Interviewer: The target is a DUF1993 domain-containing protein from Pseudomonadota: MYDAAVTPCVQQLGALVGIIDKAAAHCAANKIEESALLQDRLYPDMFCLARQIRQSADFGMNTGARLAGVTPPATPAVDDTSFAAAKARVETALGFAKSLTRAQVDGAEGKTIAWTAGGNERKLKGNDYVQQFALPNFYFFVTTTYDILRHRGVPIGKRDFLGPINWL

The starting design is a 77-residue minibinder: RSEILEELARRQGMTPAQLAELIEFLKRQAIARGKRDNVEEEALSYLAWIYFEEGEFPPEDYEWFEENEGEILEAIR

Predicted complex (target, then binder):
Amino acid sequence: MYDAAVTPCVQQLGALVGIIDKAAAHCAANKIEESALLQDRLYPDMFCLARQIRQSADFGMNTGARLAGVTPPATPAVDDTSFAAAKARVETALGFAKSLTRAQVDGAEGKTIAWTAGGNERKLKGNDYVQQFALPNFYFFVTTTYDILRHRGVPIGKRDFLGPINWL
Amino acid sequence: RSEILEELARRQGMTPAQLAELIEFLKRQAIARGKRDNVEEEALSYLAWIYFEEGEFPPEDYEWFEENEGEILEAIR
């Protein structure tokens, strides 16, 4: 379970830190107010960039935390107004995801995972939680983050999104 | 002018104009789905689904919305 659920979150949160750094550098080099990007949306009913990053960080932590039955660190319940704050949020999530061990996560495939959404308790078996809910949502938010930034001219590409790959 | 809609916009990271555009978009979607008798209720229900059920959210944001849902509904009619 660890390699299927935690490893991809560590990989993508690490890549996201680099993408945020490039977004901040782009704003500084072009005299762009960071709020202009952080408040941007692909469409009216989609989250702004700042919230896409919040969701990426939260899913990146909660995927492994729920499998391990541990509480992740609290992060500010606000949309960030600077890339420095957004980076700090993602680094907190990355540090937590890296702190999880194989022993905490392996064997969770058949466990009941429970969480609250919109005042309702949600439950899935661990494998279904990872495959149907946690990772699809996580990838949605990191991809949407990439797409907003790319659409606005931040000089990032697929290599920035994928991060380091363990080629043979 | 509606103070509750201004507060909702603030909580969603939007200007009041952006929230108004979102609400009108959701009303049009409700009409397209054949919900003409309940347009405002359907739009608000979909807004709540987007912001409080699809992701990871603090419980207090949902609690504020739930407590004020009636007033929000009246303001968008």

Where do they meet?

Designer: The site combines a target loop carrying Arg41, Tyr43, Asp45 and Phe47, a helical stretch from Arg51 to Arg66, and the region from Thr116 to Arg122. All structures and binding effects here are predicted, not measured. Each variant is compared with the baseline, the best design so far.

Interviewer: What happens with binder glutamate 56 to threonine?

Designer: It is predicted to impair binding. In its loop, Glu56 forms a salt bridge with target Arg66, packs against Asp58 and Phe59, and hydrogen-bonds through backbone to Gln55. With threonine, no reliable pose emerges, perhaps because it lacks the charge and reach.

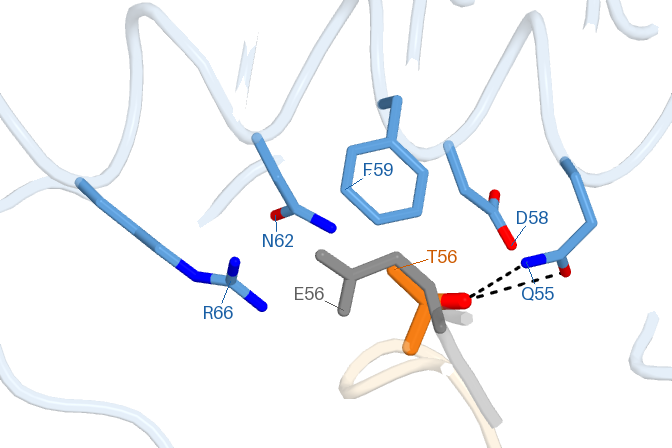
Glutamate 56 to threonine near target Gln55, Phe59 and Arg66, with the old side chain gray, the new one orange and target residues blue. The close-ups each come from a single predicted structure, whose polar contacts are dashed; some don't hold up in repeat predictions, and the text doesn't count them.

Interviewer: And methionine 14 to glutamate with glycine 55 to threonine?

Designer: The pair outperforms the baseline in silico and is kept. Both loop positions previously only grazed the target. Now Glu14 pairs with target Arg41, and Thr55 rests against target Phe47. Binder Phe57 shifts from Phe47 to Ala117, and binder Tyr51 loses its hydrogen bond to Arg41. Either edit could supply the gain.

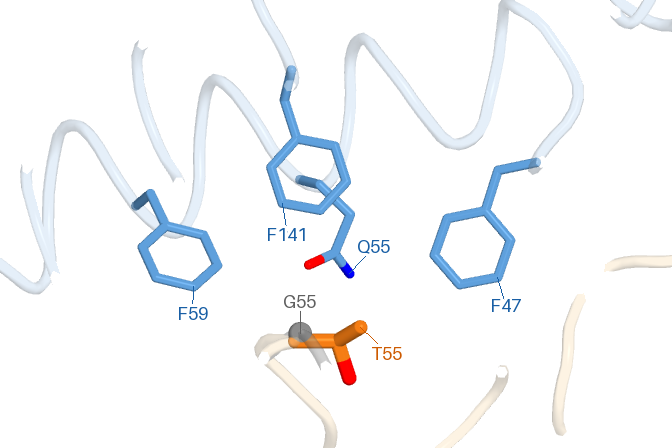
Glycine 55 to threonine beside target Phe47, Gln55 and Phe59.

Interviewer: What about tyrosine 51 to leucine, in the third helix?

Designer: That is predicted to improve binding, so it stays. Tyrosine packed against target Phe47, whereas leucine only brushes Phe47 and Arg51. However, binder Gln12 and Gly13 gain backbone hydrogen bonds to target Arg54 and Asp79, respectively. The smaller side chain may let that segment settle closer, although binder Glu14 now sits near the like-charged Asp79.

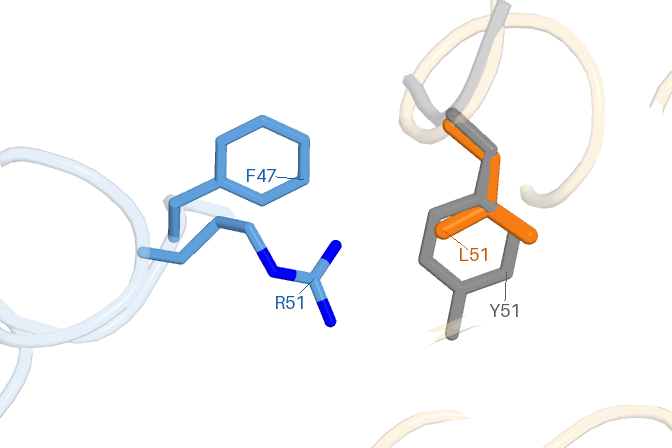
Tyrosine 51 to leucine beside target Phe47 and Arg51.

Interviewer: Suppose we combine glutamate 14 to leucine, phenylalanine 25 to methionine and isoleucine 50 to tyrosine.

Designer: The variant badly underperforms in silico, with no dependable pose. In the baseline, Glu14 bridges to target Arg41 and Arg51, Phe25 covers target Tyr43, Pro44 and Asp45, and Ile50 lies against Asp45 and Phe47. Losing a charge, losing a ring or adding bulk could each be responsible.

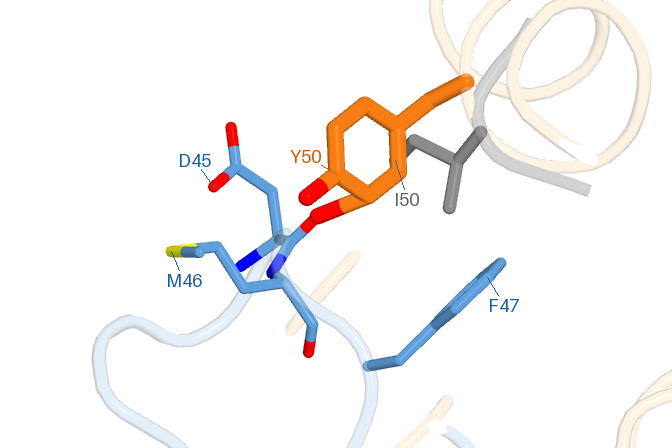
Isoleucine 50 to tyrosine near target Asp45, Met46 and Phe47.

Interviewer: How do glutamate 54 to tryptophan and threonine 55 to isoleucine fare?

Designer: Together they are predicted to be damaging. Tryptophan keeps the packing on target Phe133 but gives up the salt bridge to Arg122. Isoleucine retains target Phe47 and adds Gln55, while binder Phe57 picks up Thr116. Extra packing may not repay the lost charge pair, though neither edit is isolated.

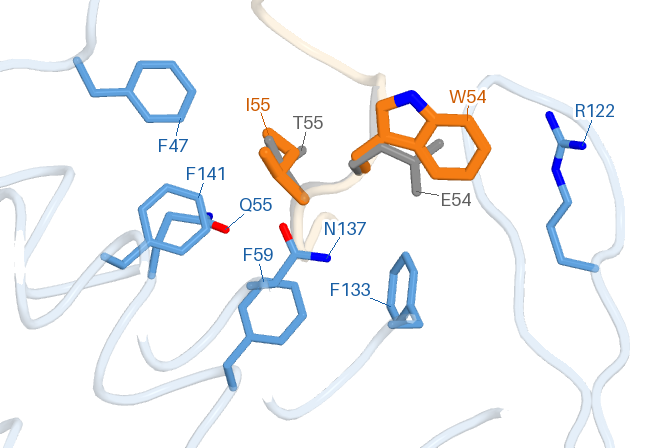
Glutamate 54 to tryptophan and threonine 55 to isoleucine among target Phe47, Gln55, Arg122 and Phe133.

Interviewer: And proline 59 to glutamate, in the fourth helix?

Designer: This edit is predicted to be advantageous and joins the baseline. Proline made no lasting target contact. Glutamate lies along target Thr116, Ala117 and Gly118 and hydrogen-bonds to the backbone of Gly118 and Gly119, whose amides plausibly suit a carboxylate. That apparently outweighs losing binder Phe52's backbone bond to Gly118 and binder Tyr62's packing on Gly119.

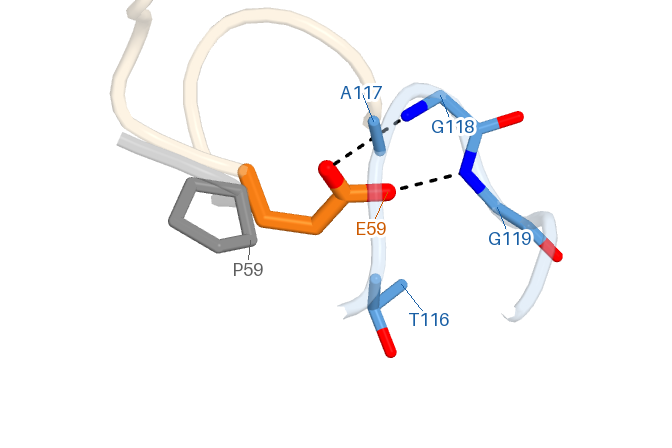
Proline 59 to glutamate against target Thr116 through Gly119.

Interviewer: What comes of glutamate 21 to arginine, arginine 36 to proline and tryptophan 49 to arginine?

Designer: The trio outperforms the baseline in silico, and all three are carried forward. None of these positions touches the target consistently, before or after, so contacts do not explain the gain.

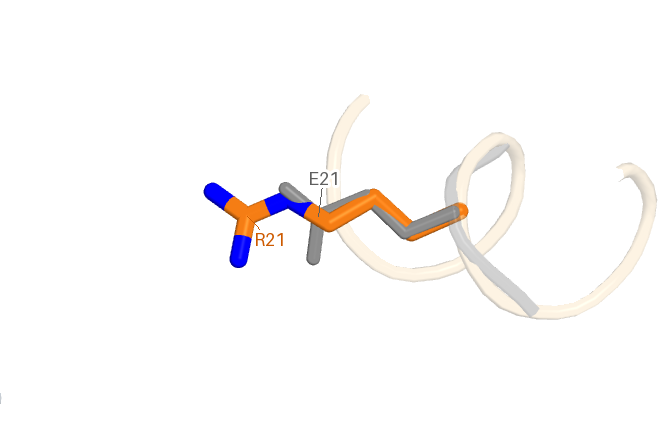
Glutamate 21 to arginine, with no target residue near enough to be drawn.

Interviewer: Take glutamate 14 to aspartate, glutamate 56 to aspartate and tyrosine 62 to glycine.

Designer: They are predicted to impair binding severely. Both aspartates keep their salt bridges, to target Arg41 and Arg66 respectively. Asp56 still hydrogen-bonds to target Asn62 but stops packing on it and on Asp58. Gly62 all but loses tyrosine's contact with target Gly118, and glycine may also loosen the helix. Binder Thr55 gains target Gln55, but Ile50 loses its packing and Glu54 its salt bridge. Preserving charge is not enough here, though no single edit can be blamed.

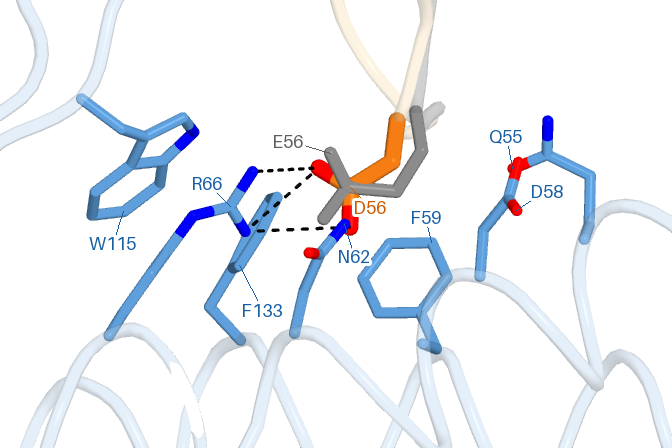
Glutamate 56 to aspartate near target Asp58, Phe59, Asn62 and Arg66.

Interviewer: What about glutamine 29 to aspartate with phenylalanine 57 to histidine?

Designer: That combination is predicted to be highly damaging and yields no trustworthy pose. Gln29 sat at the edge of target Asp45, so aspartate might bring repulsion. Phe57 packed against target Ala117 and Gly118, which the smaller, more polar histidine may cover poorly.

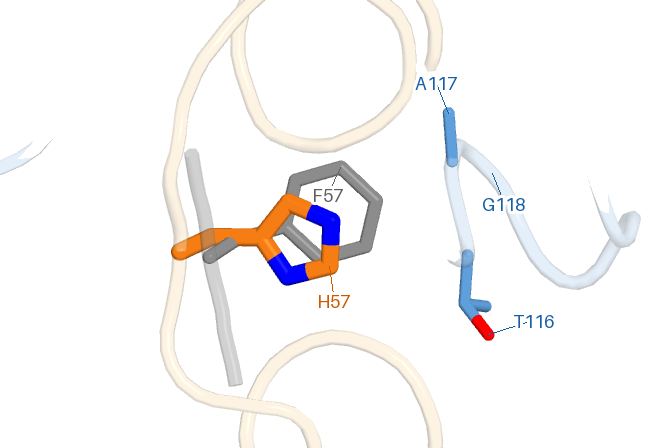
Phenylalanine 57 to histidine beside target Thr116, Ala117 and Gly118.

Interviewer: And alanine 17 to glutamate?

Designer: It is predicted to be tolerated, with essentially no change, so the baseline stands. Neither side chain at this second-helix position holds a contact with the target.

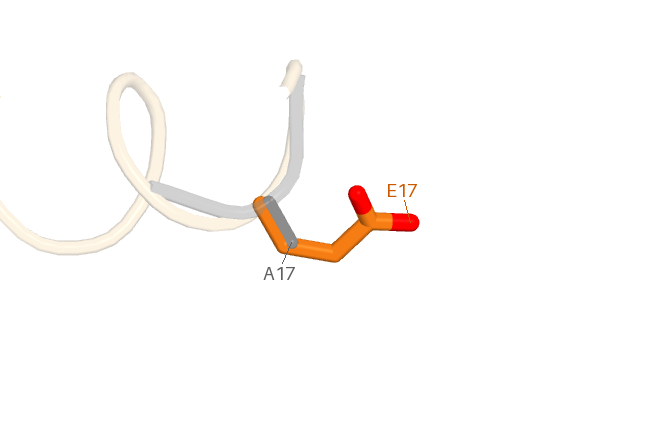
Alanine 17 to glutamate, with no target residue within drawing range.

Interviewer: What does glutamate 56 to valine do?

Designer: On its own, it sharply underperforms in silico. Glu56 engages target Gln55, Asp58, Phe59, Asn62 and Arg66, while valine leaves the pose uncertain. Like threonine, it is short, branched and uncharged. Aspartate retained a pose, which suggests the acid helps anchor this loop.

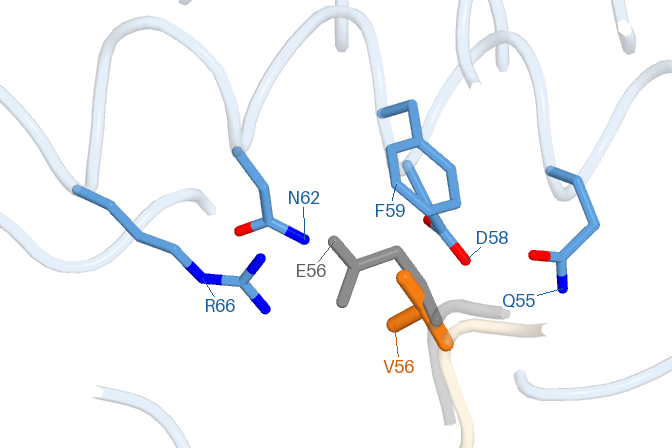
Glutamate 56 to valine near target Phe59, Asn62 and Arg66.

Interviewer: How about isoleucine 50 to valine with leucine 51 to tyrosine?

Designer: A large impairment of binding is predicted, and no convincing pose remains. Valine trims a side chain that packs on target Asp45 and Phe47. Tyrosine restores bulk near target Phe47 and Arg51, reversing an earlier gain. Crowding is possible, although earlier baselines did accommodate Tyr51.

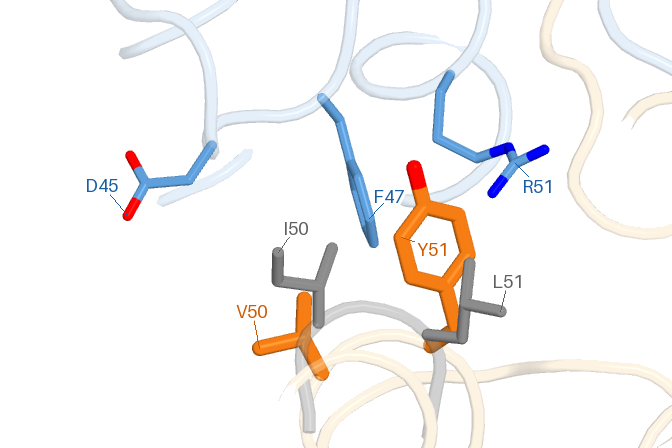
Isoleucine 50 to valine and leucine 51 to tyrosine near target Asp45, Phe47 and Arg51.

Interviewer: And glutamate 59 to isoleucine?

Designer: It underperforms the baseline in silico. Isoleucine keeps only the contact with target Thr116, and its side chain cannot hydrogen-bond to Gly118 or Gly119. Binder Tyr62 regains Gly119, but Phe57 loses Gly118. As with proline, the missing polar group seems to matter.

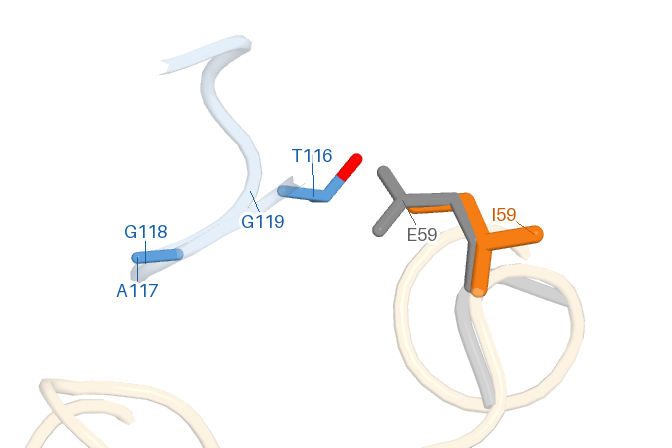
Glutamate 59 to isoleucine beside target Thr116 through Gly119.

Interviewer: What if isoleucine 50 to valine comes with phenylalanine 57 to tyrosine?

Designer: The pair is predicted to be tolerated, about level with the baseline, and is not adopted. Valine still packs on target Asp45 and Phe47. Tyr57 trades packing for a hydrogen bond to the target's Gly118 backbone, while binder Tyr46 loses its bond to Asp45. This points toward Tyr51 as the likelier problem in the earlier pairing.

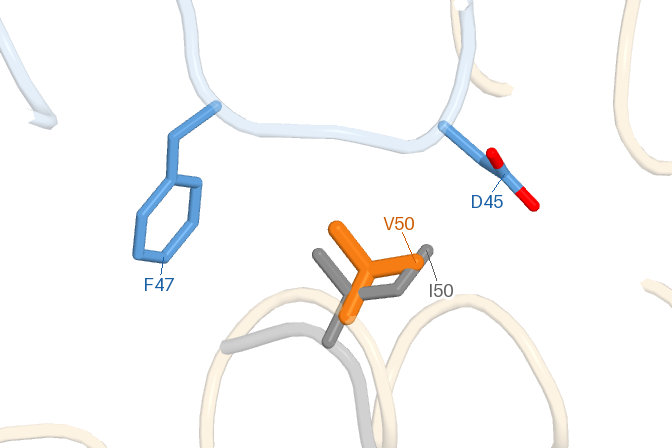
Isoleucine 50 to valine against target Asp45 and Phe47.

Interviewer: And arginine 11 to tyrosine, glutamine 12 to leucine and phenylalanine 57 to methionine?

Designer: These are predicted to be very damaging, leaving no credible pose. Arg11 only skimmed target Ala77, but Gln12 had backbone hydrogen bonds with target Arg51 and Arg54, plus a side-chain bond to Arg51 that leucine cannot make. Methionine also removes the ring lying on target Ala117 and Gly118. Their shares cannot be separated.

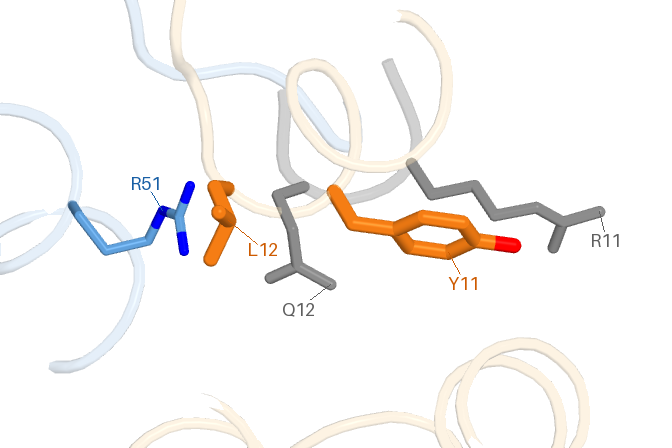
Glutamine 12 to leucine and arginine 11 to tyrosine near target Arg51, with the variant laid onto the earlier design's pose.

Interviewer: Which design comes out best?

Designer: The one carrying Glu14, Arg21, Pro36, Arg49, Leu51, Thr55 and Glu59. It far outperforms the start in silico, with a confidently modelled interface. Its sequence is: RSEILEELARRQGETPAQLARLIEFLKRQAIARGKPDNVEEEALSYLARILFEETEFPEEDYEWFEENEGEILEAIR

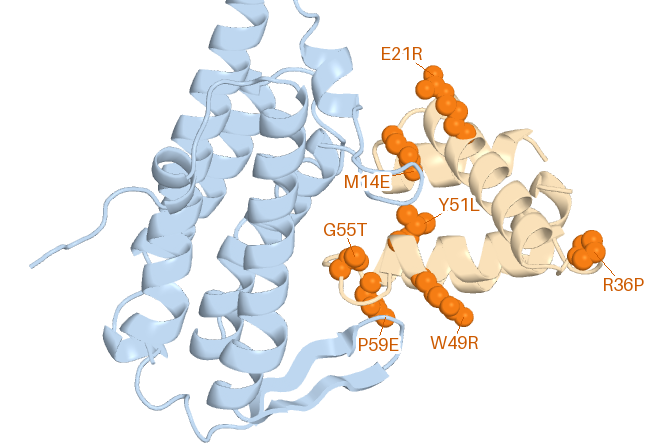
The final complex, with the target pale blue, the binder pale orange and side chains that differ from the start as orange spheres.

Interviewer: So what does this target want from a binder?

Designer: The predictions most clearly favor glutamate at binder position 56, facing target Asn62 and Arg66, and at 59, facing the Gly118 and Gly119 backbone. Leucine is preferred over tyrosine at 51.

With less certainty, because those edits came in groups, they favor glutamates at 14 and 54 for target Arg41 and Arg122, and glutamine at 12 for target Arg51. Binder Phe25, Thr55 and isoleucine or valine at 50 cover the target loop from Tyr43 to Phe47, while phenylalanine or tyrosine at 57 and Tyr62 meet target Gly118.

The predictions argue against short, uncharged side chains at 56 and nonpolar ones at 59, and suggest caution about added bulk at 50 and 51 or trading salt bridges for hydrophobic contact.